Engineer: The target is a bacterial DUF1653 domain-containing protein.

Target sequence: MQLGIYRHYKGREYLVIGIAKYEENLEDMVIYQALYDDYTLWARKREVFEEQVDIPEAGYSGPRFQFVRPFTPEDLVAHPQALWTAR

Starting minibinder: GSENYSKELIEAALSFVKVNIELIKLAIKIAKKKGNKKAFKQLKEKLKIYKKLLKVLEAVEGGKEFSEEEKRSPTVQKFFSFMKFMAKIQ

The predicted pose of the binder on its target:
């Protein structure tokens, strides 16, 4: 999978930073960061991150997350808190 | 915080910090050209912290162990937080 900015079907953007193994069962976990609010770091099974969804209440059928582009310096200007940021 | 980081994790952390220092430098130039003062200030601060991380990482790669006093310092606390982040994404 490509690293970079993905758009969730609800419209919000996330930065996929990497893929890690879950040590108990060695499943691939996509590590991604919200590019809004608190820039929270999330983990999700790769299969679920990459799946097609049908959300009737939203009138949506398509990818759960759609790749938009690699992360660029301009994205970091828009999101200075992206990646690891000291508190 | 433990100083028992794997060689692989230290190498990944060094690579991450070095690559992102260059990305932050480019972002600072863009923020200045666009007159985005808020992003410029935030990115300059981020760059300072990343450069400090690089120095600490290089010392740890060279075998440095922290004293109990150093472990309480803001710099070493930030380093521990960064290494937890790196462990999650490796």
């Amino acid at each position: 999978m490509q690293l970079g900015i993905y758009r969730h079907y609800k419209g919000r953007e996330y930065l996929v930073i990497g893929i890690a193994k879950y040590e108990e069962n060695l499943e691939d976990m996509v590590i991604y960061q919200a590019l809004y609010d608190d820039y929270t770091l999330w983990a999700r099974k790769r299969e679920v991150f990459e799946e097609q969804v049908d959300i009737p209440e939203a009138g949506y059928s398509g990818p759960r997350f759609q790749f938009v582009r690699p992360f660029t310096p301009e994205d970091l200007v828009a999101h200075p808190q992206a990646l690891w940021t000291a508190r | 915080g433990s100083e028992n980081y794997s060689k692989e994790l230290i190498e990944a952390a060094l690579s991450f910090v070095k690559v992102n220092i260059e990305l932050i430098k480019l972002a600072i130039k863009i923020a200045k050209k666009k007159g985005n003062k808020k992003a410029f200030k935030q990115l300059k601060e981020k760059l300072k912290i990343y450069k400090k991380l690089l120095k600490v990482l290089e010392a740890v790669e060279g075998g440095k162990e922290f004293s109990e006093e150093e472990k309480r310092s803001p710099t070493v606390q930030k380093f521990f937080s960064f290494m937890k982040f790196m462990a999650k994404i490796q």

Analyst: All structures and binding effects here are computed, not measured.

Engineer: What does A27D+Q90F do to the binder?

Analyst: It causes a large predicted loss, with no reliable bound structure. A27 in helix 1 rests against the target's P73 and L76, a nonpolar patch that probably disfavors a charge. Terminal Q90 only grazes target I19 and A20, but neither replacement is tested alone.

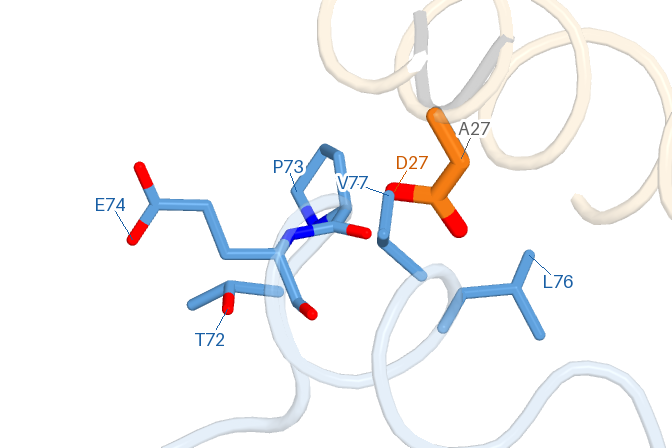
A27D overlaid on the earlier pose near target P73, L76 and V77, with the old side chain gray, the new orange and target residues blue. Only one of the repeated predictions is pictured each time, with dashes for its possible hydrogen bonds; the text goes by what most predictions agree on, which may be fewer bonds.

Engineer: And A31Y+Y50R?

Analyst: It is far inferior by the score, and its placement is uncertain. A31 in helix 1 meets target V77, where tyrosine may not fit. Y50 in helix 2 lies against target W84 and hydrogen-bonds to its backbone, a double role arginine may not fill. Either could be responsible.

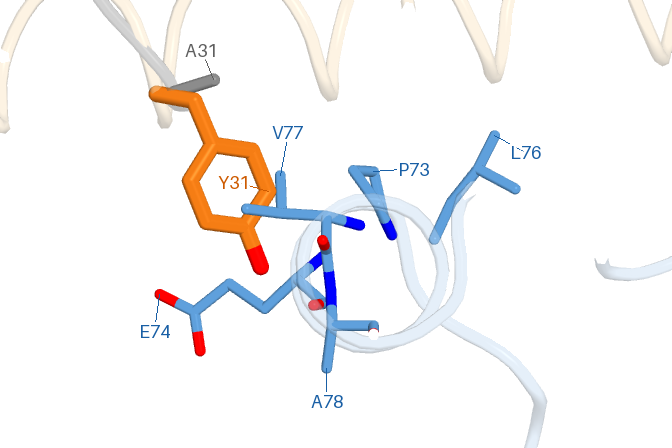
A31Y overlaid on the earlier pose near target V77.

Engineer: What about K88L?

Analyst: It is predicted to boost binding and joins the parent sequence. In the binder's tail loop, lysine only brushes target A20, I31 and L41. Leucine settles against I31, probably a better match for this hydrophobic surface.

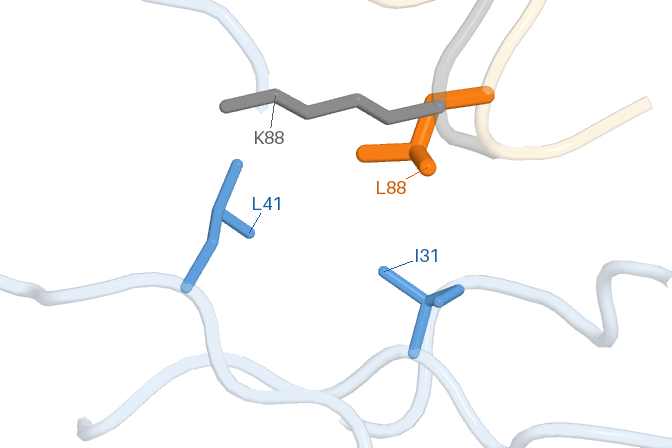
K88L beside target I31 and L41.

Engineer: How does L26E fare?

Analyst: Predicted affinity is about the same, so leucine stays. Both side chains contact target P73 from helix 1, suggesting that glutamate can keep its charge in water here.

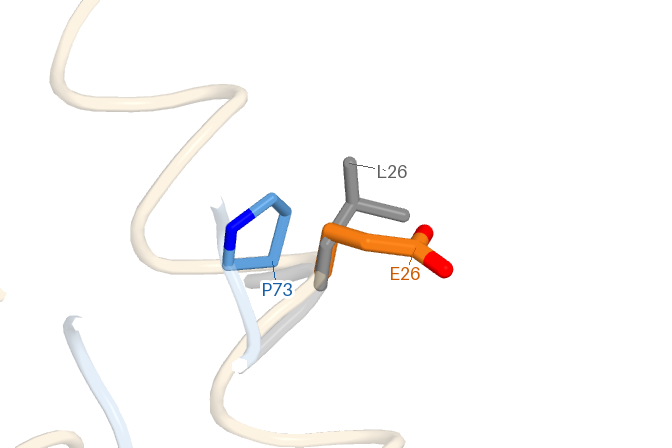
L26E beside target P73.

Engineer: And L26Y+F82H?

Analyst: That pair underperforms in silico. Y26 still meets target P73, and H82 in helix 4 still meets target W84. However, binder K46 loses its hydrogen bond to target T85, while binder K78 and F85 lose target A86 and I17, respectively. Polar histidine may suit the tryptophan less well, though the trial cannot separate the replacements.

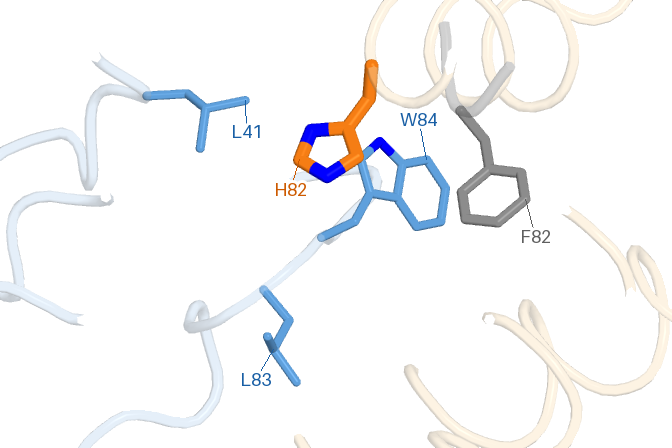
F82H near target L41, L83 and W84, with the old binder overlaid on the new pose.

Engineer: What happens with A27E?

Analyst: Predicted affinity is much lower, and no convincing complex forms. This isolates position 27: the space against target P73 and L76 apparently cannot take a larger, acidic side chain.

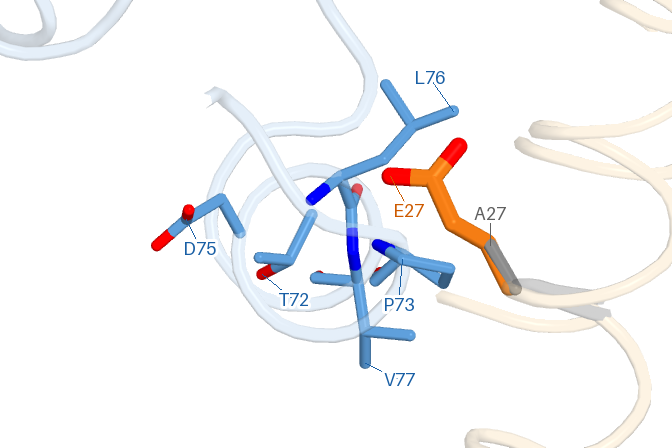
A27E overlaid on the earlier pose near target P73 and L76.

Engineer: And L43I?

Analyst: It is roughly level by the score and is not kept. Either isomer reaches target L76, V77 and P80 from helix 2. Binder K46 loses its hydrogen bond to the backbone of target W84, at no evident cost.

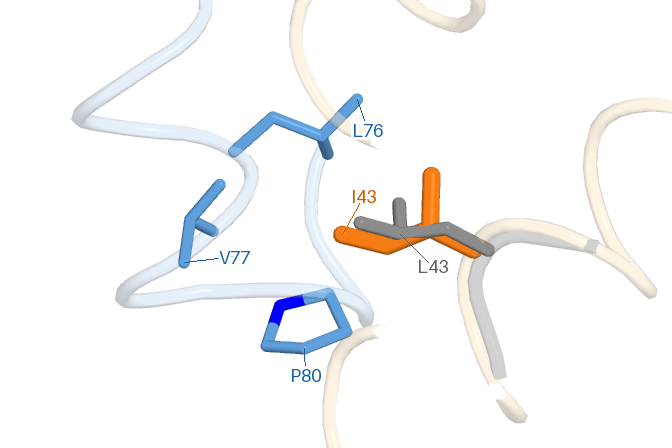
L43I beside target L76, V77 and P80.

Engineer: What does K78R do?

Analyst: Predicted binding hardly changes, so lysine stays. Both long, positive side chains lean on target A86 from helix 4. A new hydrogen bond from binder S81 to target W84 brings no clear benefit.

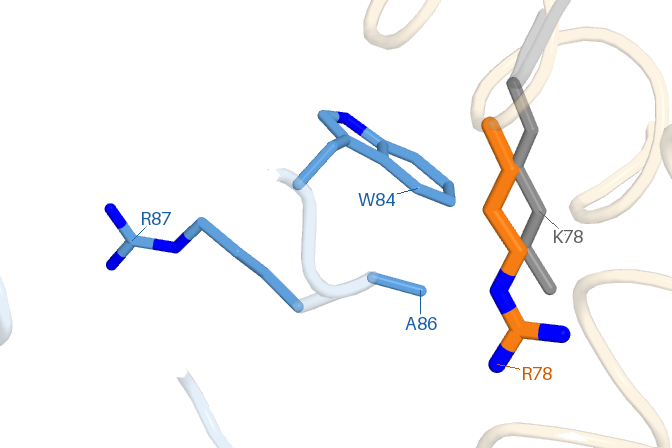
K78R near target W84, A86 and R87.

Engineer: How about I89M?

Analyst: It is predicted to diminish binding. In the tail loop, isoleucine contacts target I17, while methionine reaches both I17 and I31. The contacts do not explain the loss.

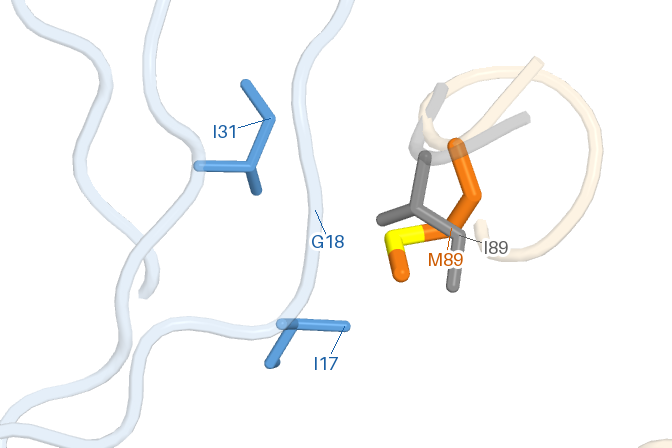
I89M near target I17 and I31.

Engineer: And A87F?

Analyst: It outperforms the parent sequence in silico and is carried forward. Alanine, in helix 4, has no lasting target contact, and phenylalanine only skims target A20 and K21. Such light contact leaves the gain largely unexplained.

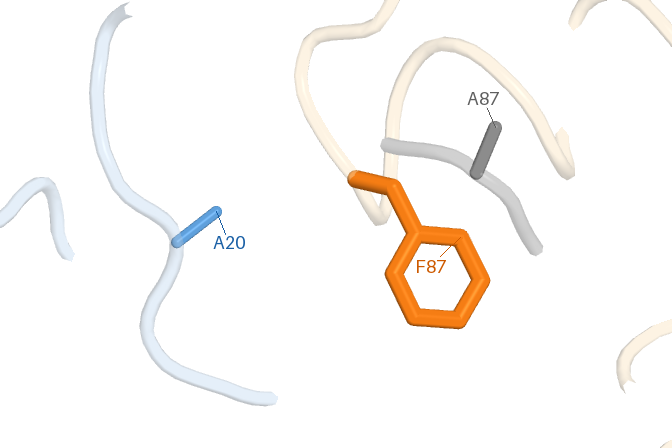
A87F near target A20.

Engineer: What comes of Q42L?

Analyst: The prediction is essentially unchanged, and glutamine remains. Both residues touch target P80 from helix 2, so extra hydrophobicity seems to add little there.

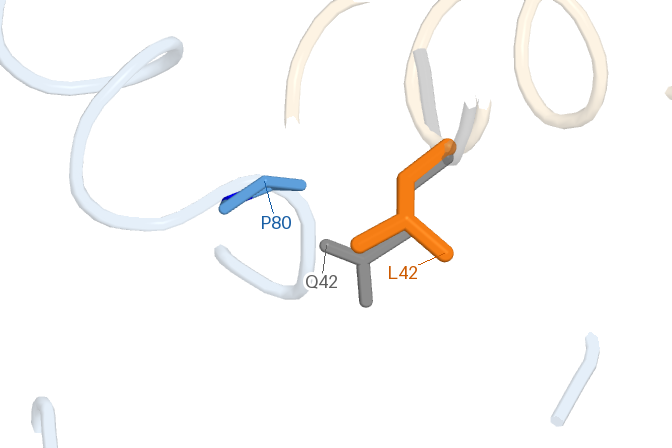
Q42L beside target P80.

Engineer: And L88G?

Analyst: That is a predicted loss. In the current parent sequence, L88 nestles among target A20, Y22, M29 and I31. Glycine holds none of these contacts and may also loosen the loop, supporting the case for a hydrophobic side chain here.

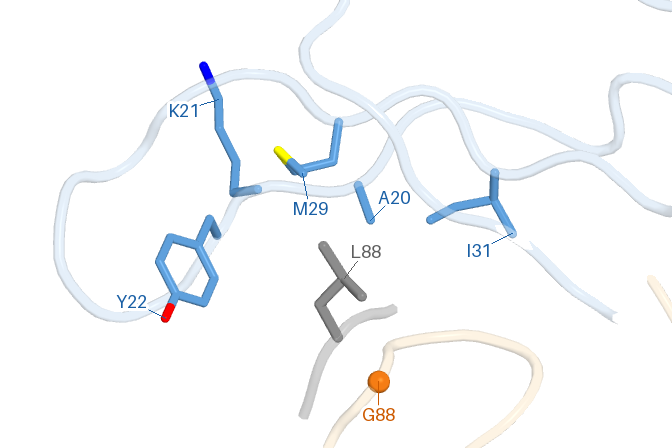
L88G near target A20, Y22, M29 and I31.

Engineer: How does V60A+K78Q compare?

Analyst: It is superior by the score, and both enter the parent sequence. K78 by now only grazes target W84, whereas glutamine hydrogen-bonds to the backbone of target R87. Binder F85 also gains contact with target A43. Position 60, in helix 2, has no stable target contact either way. The new bond is a plausible cause, but V60A may contribute.

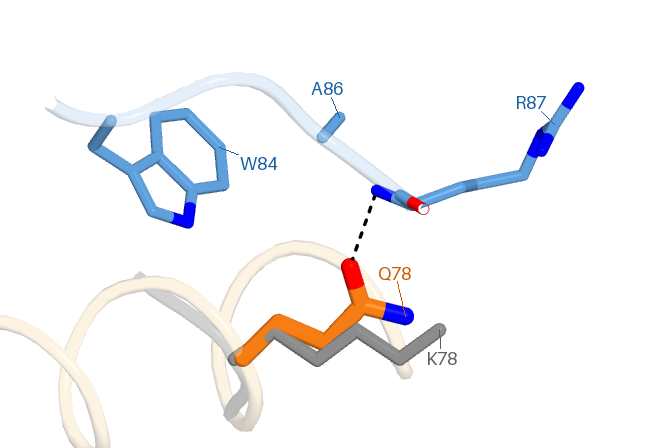
K78Q near target W84, A86 and R87.

Engineer: What about F79W?

Analyst: It underperforms badly in silico. Either ring meets target W84 from helix 4, but the surroundings shift. Binder F16, F82 and L88 lose target W84, L83 and I31, respectively, while binder Q78 gains W84 and binder M86 gains I31. The larger indole probably disturbs a close fit.

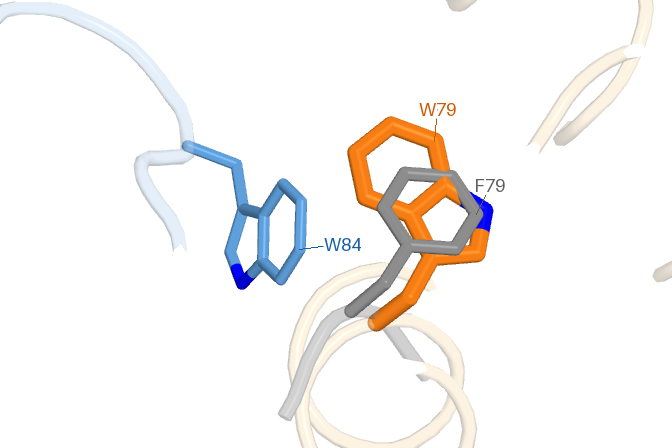
F79W beside target W84.

Engineer: And L43R?

Analyst: The predicted loss is large, leaving no dependable binding mode. L43 sits against target L76, V77 and P80. Since isoleucine is tolerated, the likely problem is forcing a long, charged side chain into a nonpolar site.

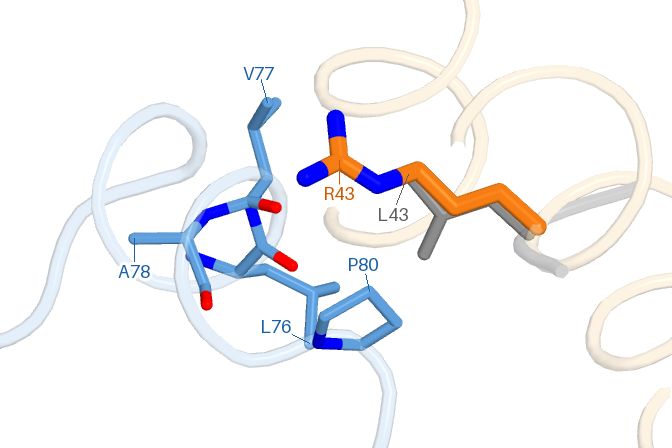
L43R overlaid on the earlier pose near target L76, V77 and P80.

Engineer: What does F16L+L26I give?

Analyst: Predicted affinity is far lower. In helix 1, F16 touches target W84, which the smaller leucine no longer holds, while I26 keeps target P73. Binder I24 gains target L76, but binder T75, F82 and F85 lose target W84, L83 and W42, respectively. With glutamate tolerated at 26, the missing ring is the likelier cause, though it is not isolated.

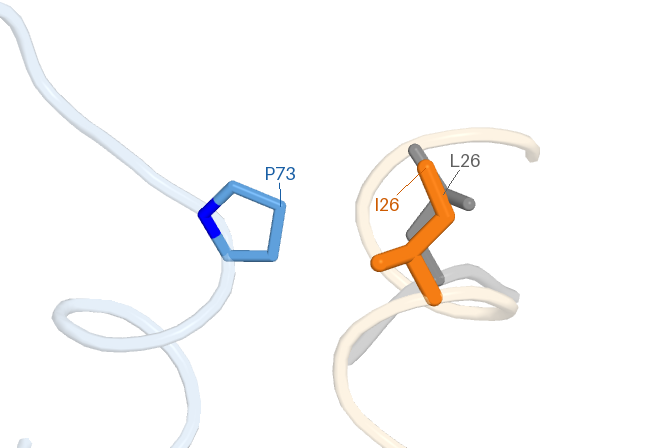
L26I beside target P73.

Engineer: And A39L+Q78W?

Analyst: It is predicted to diminish binding sharply. In helix 2, L39 keeps alanine's contact with target V77 and adds P80. W78 trades the bond to target R87 for contact with W84 and a bond to the T85 backbone. Binder I24 gains target L76, yet binder A31 and L43 lose V77, and binder F85 loses target W42. Either bulkier residue may displace its neighbors.

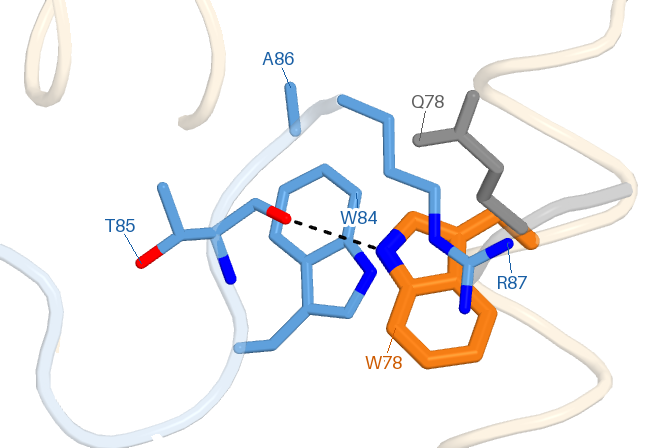
Q78W near target W84, T85 and R87.

Engineer: Which design is best overall?

Analyst: The one carrying V60A+K78Q+A87F+K88L. It is far superior to the start by the score, with a confidently predicted interface.

Final sequence: GSENYSKELIEAALSFVKVNIELIKLAIKIAKKKGNKKAFKQLKEKLKIYKKLLKVLEAAEGGKEFSEEEKRSPTVQQFFSFMKFMFLIQ

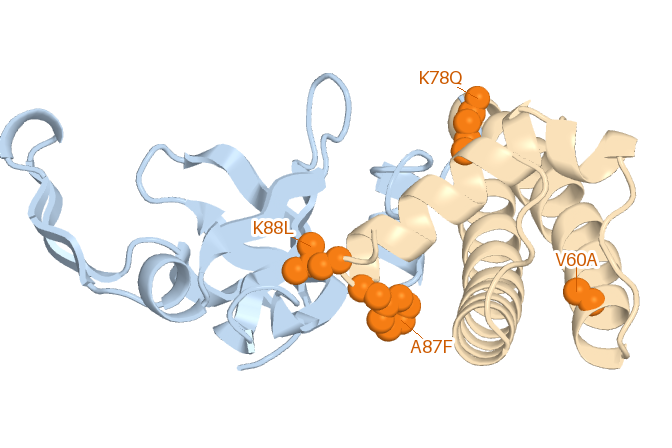
The final complex, with the target pale blue, the binder pale orange and side chains that differ from the start as orange spheres.

Engineer: What does this target want from a binder?

Analyst: The predictions favor closely fitted, mostly nonpolar contact in three regions. The target helix bearing P73, L76 and V77 is covered by binder L23, A27, I30, A31, A39 and L43. Position 27 does best small and 43 aliphatic, while 26 and 42 each tolerate a change in polarity.

Target W84 is surrounded by the binder's aromatic F16, Y50, F79 and F82, along with I49 and L53. Binder K46, Y50 and Q78 hydrogen-bond to the backbone of that target loop, so these positions appear to need polar tips.

The target's strands are met by hydrophobic F85, M86 and L88 of the binder, with leucine preferred at 88, phenylalanine at 87 and isoleucine at 89.

The predictions argue against acids at 27, arginine at 43, tryptophan at 79 and glycine at 88. Paired replacements also suggest caution about enlarging 31, 39 or 78, or changing the rings at 16, 50 and 82.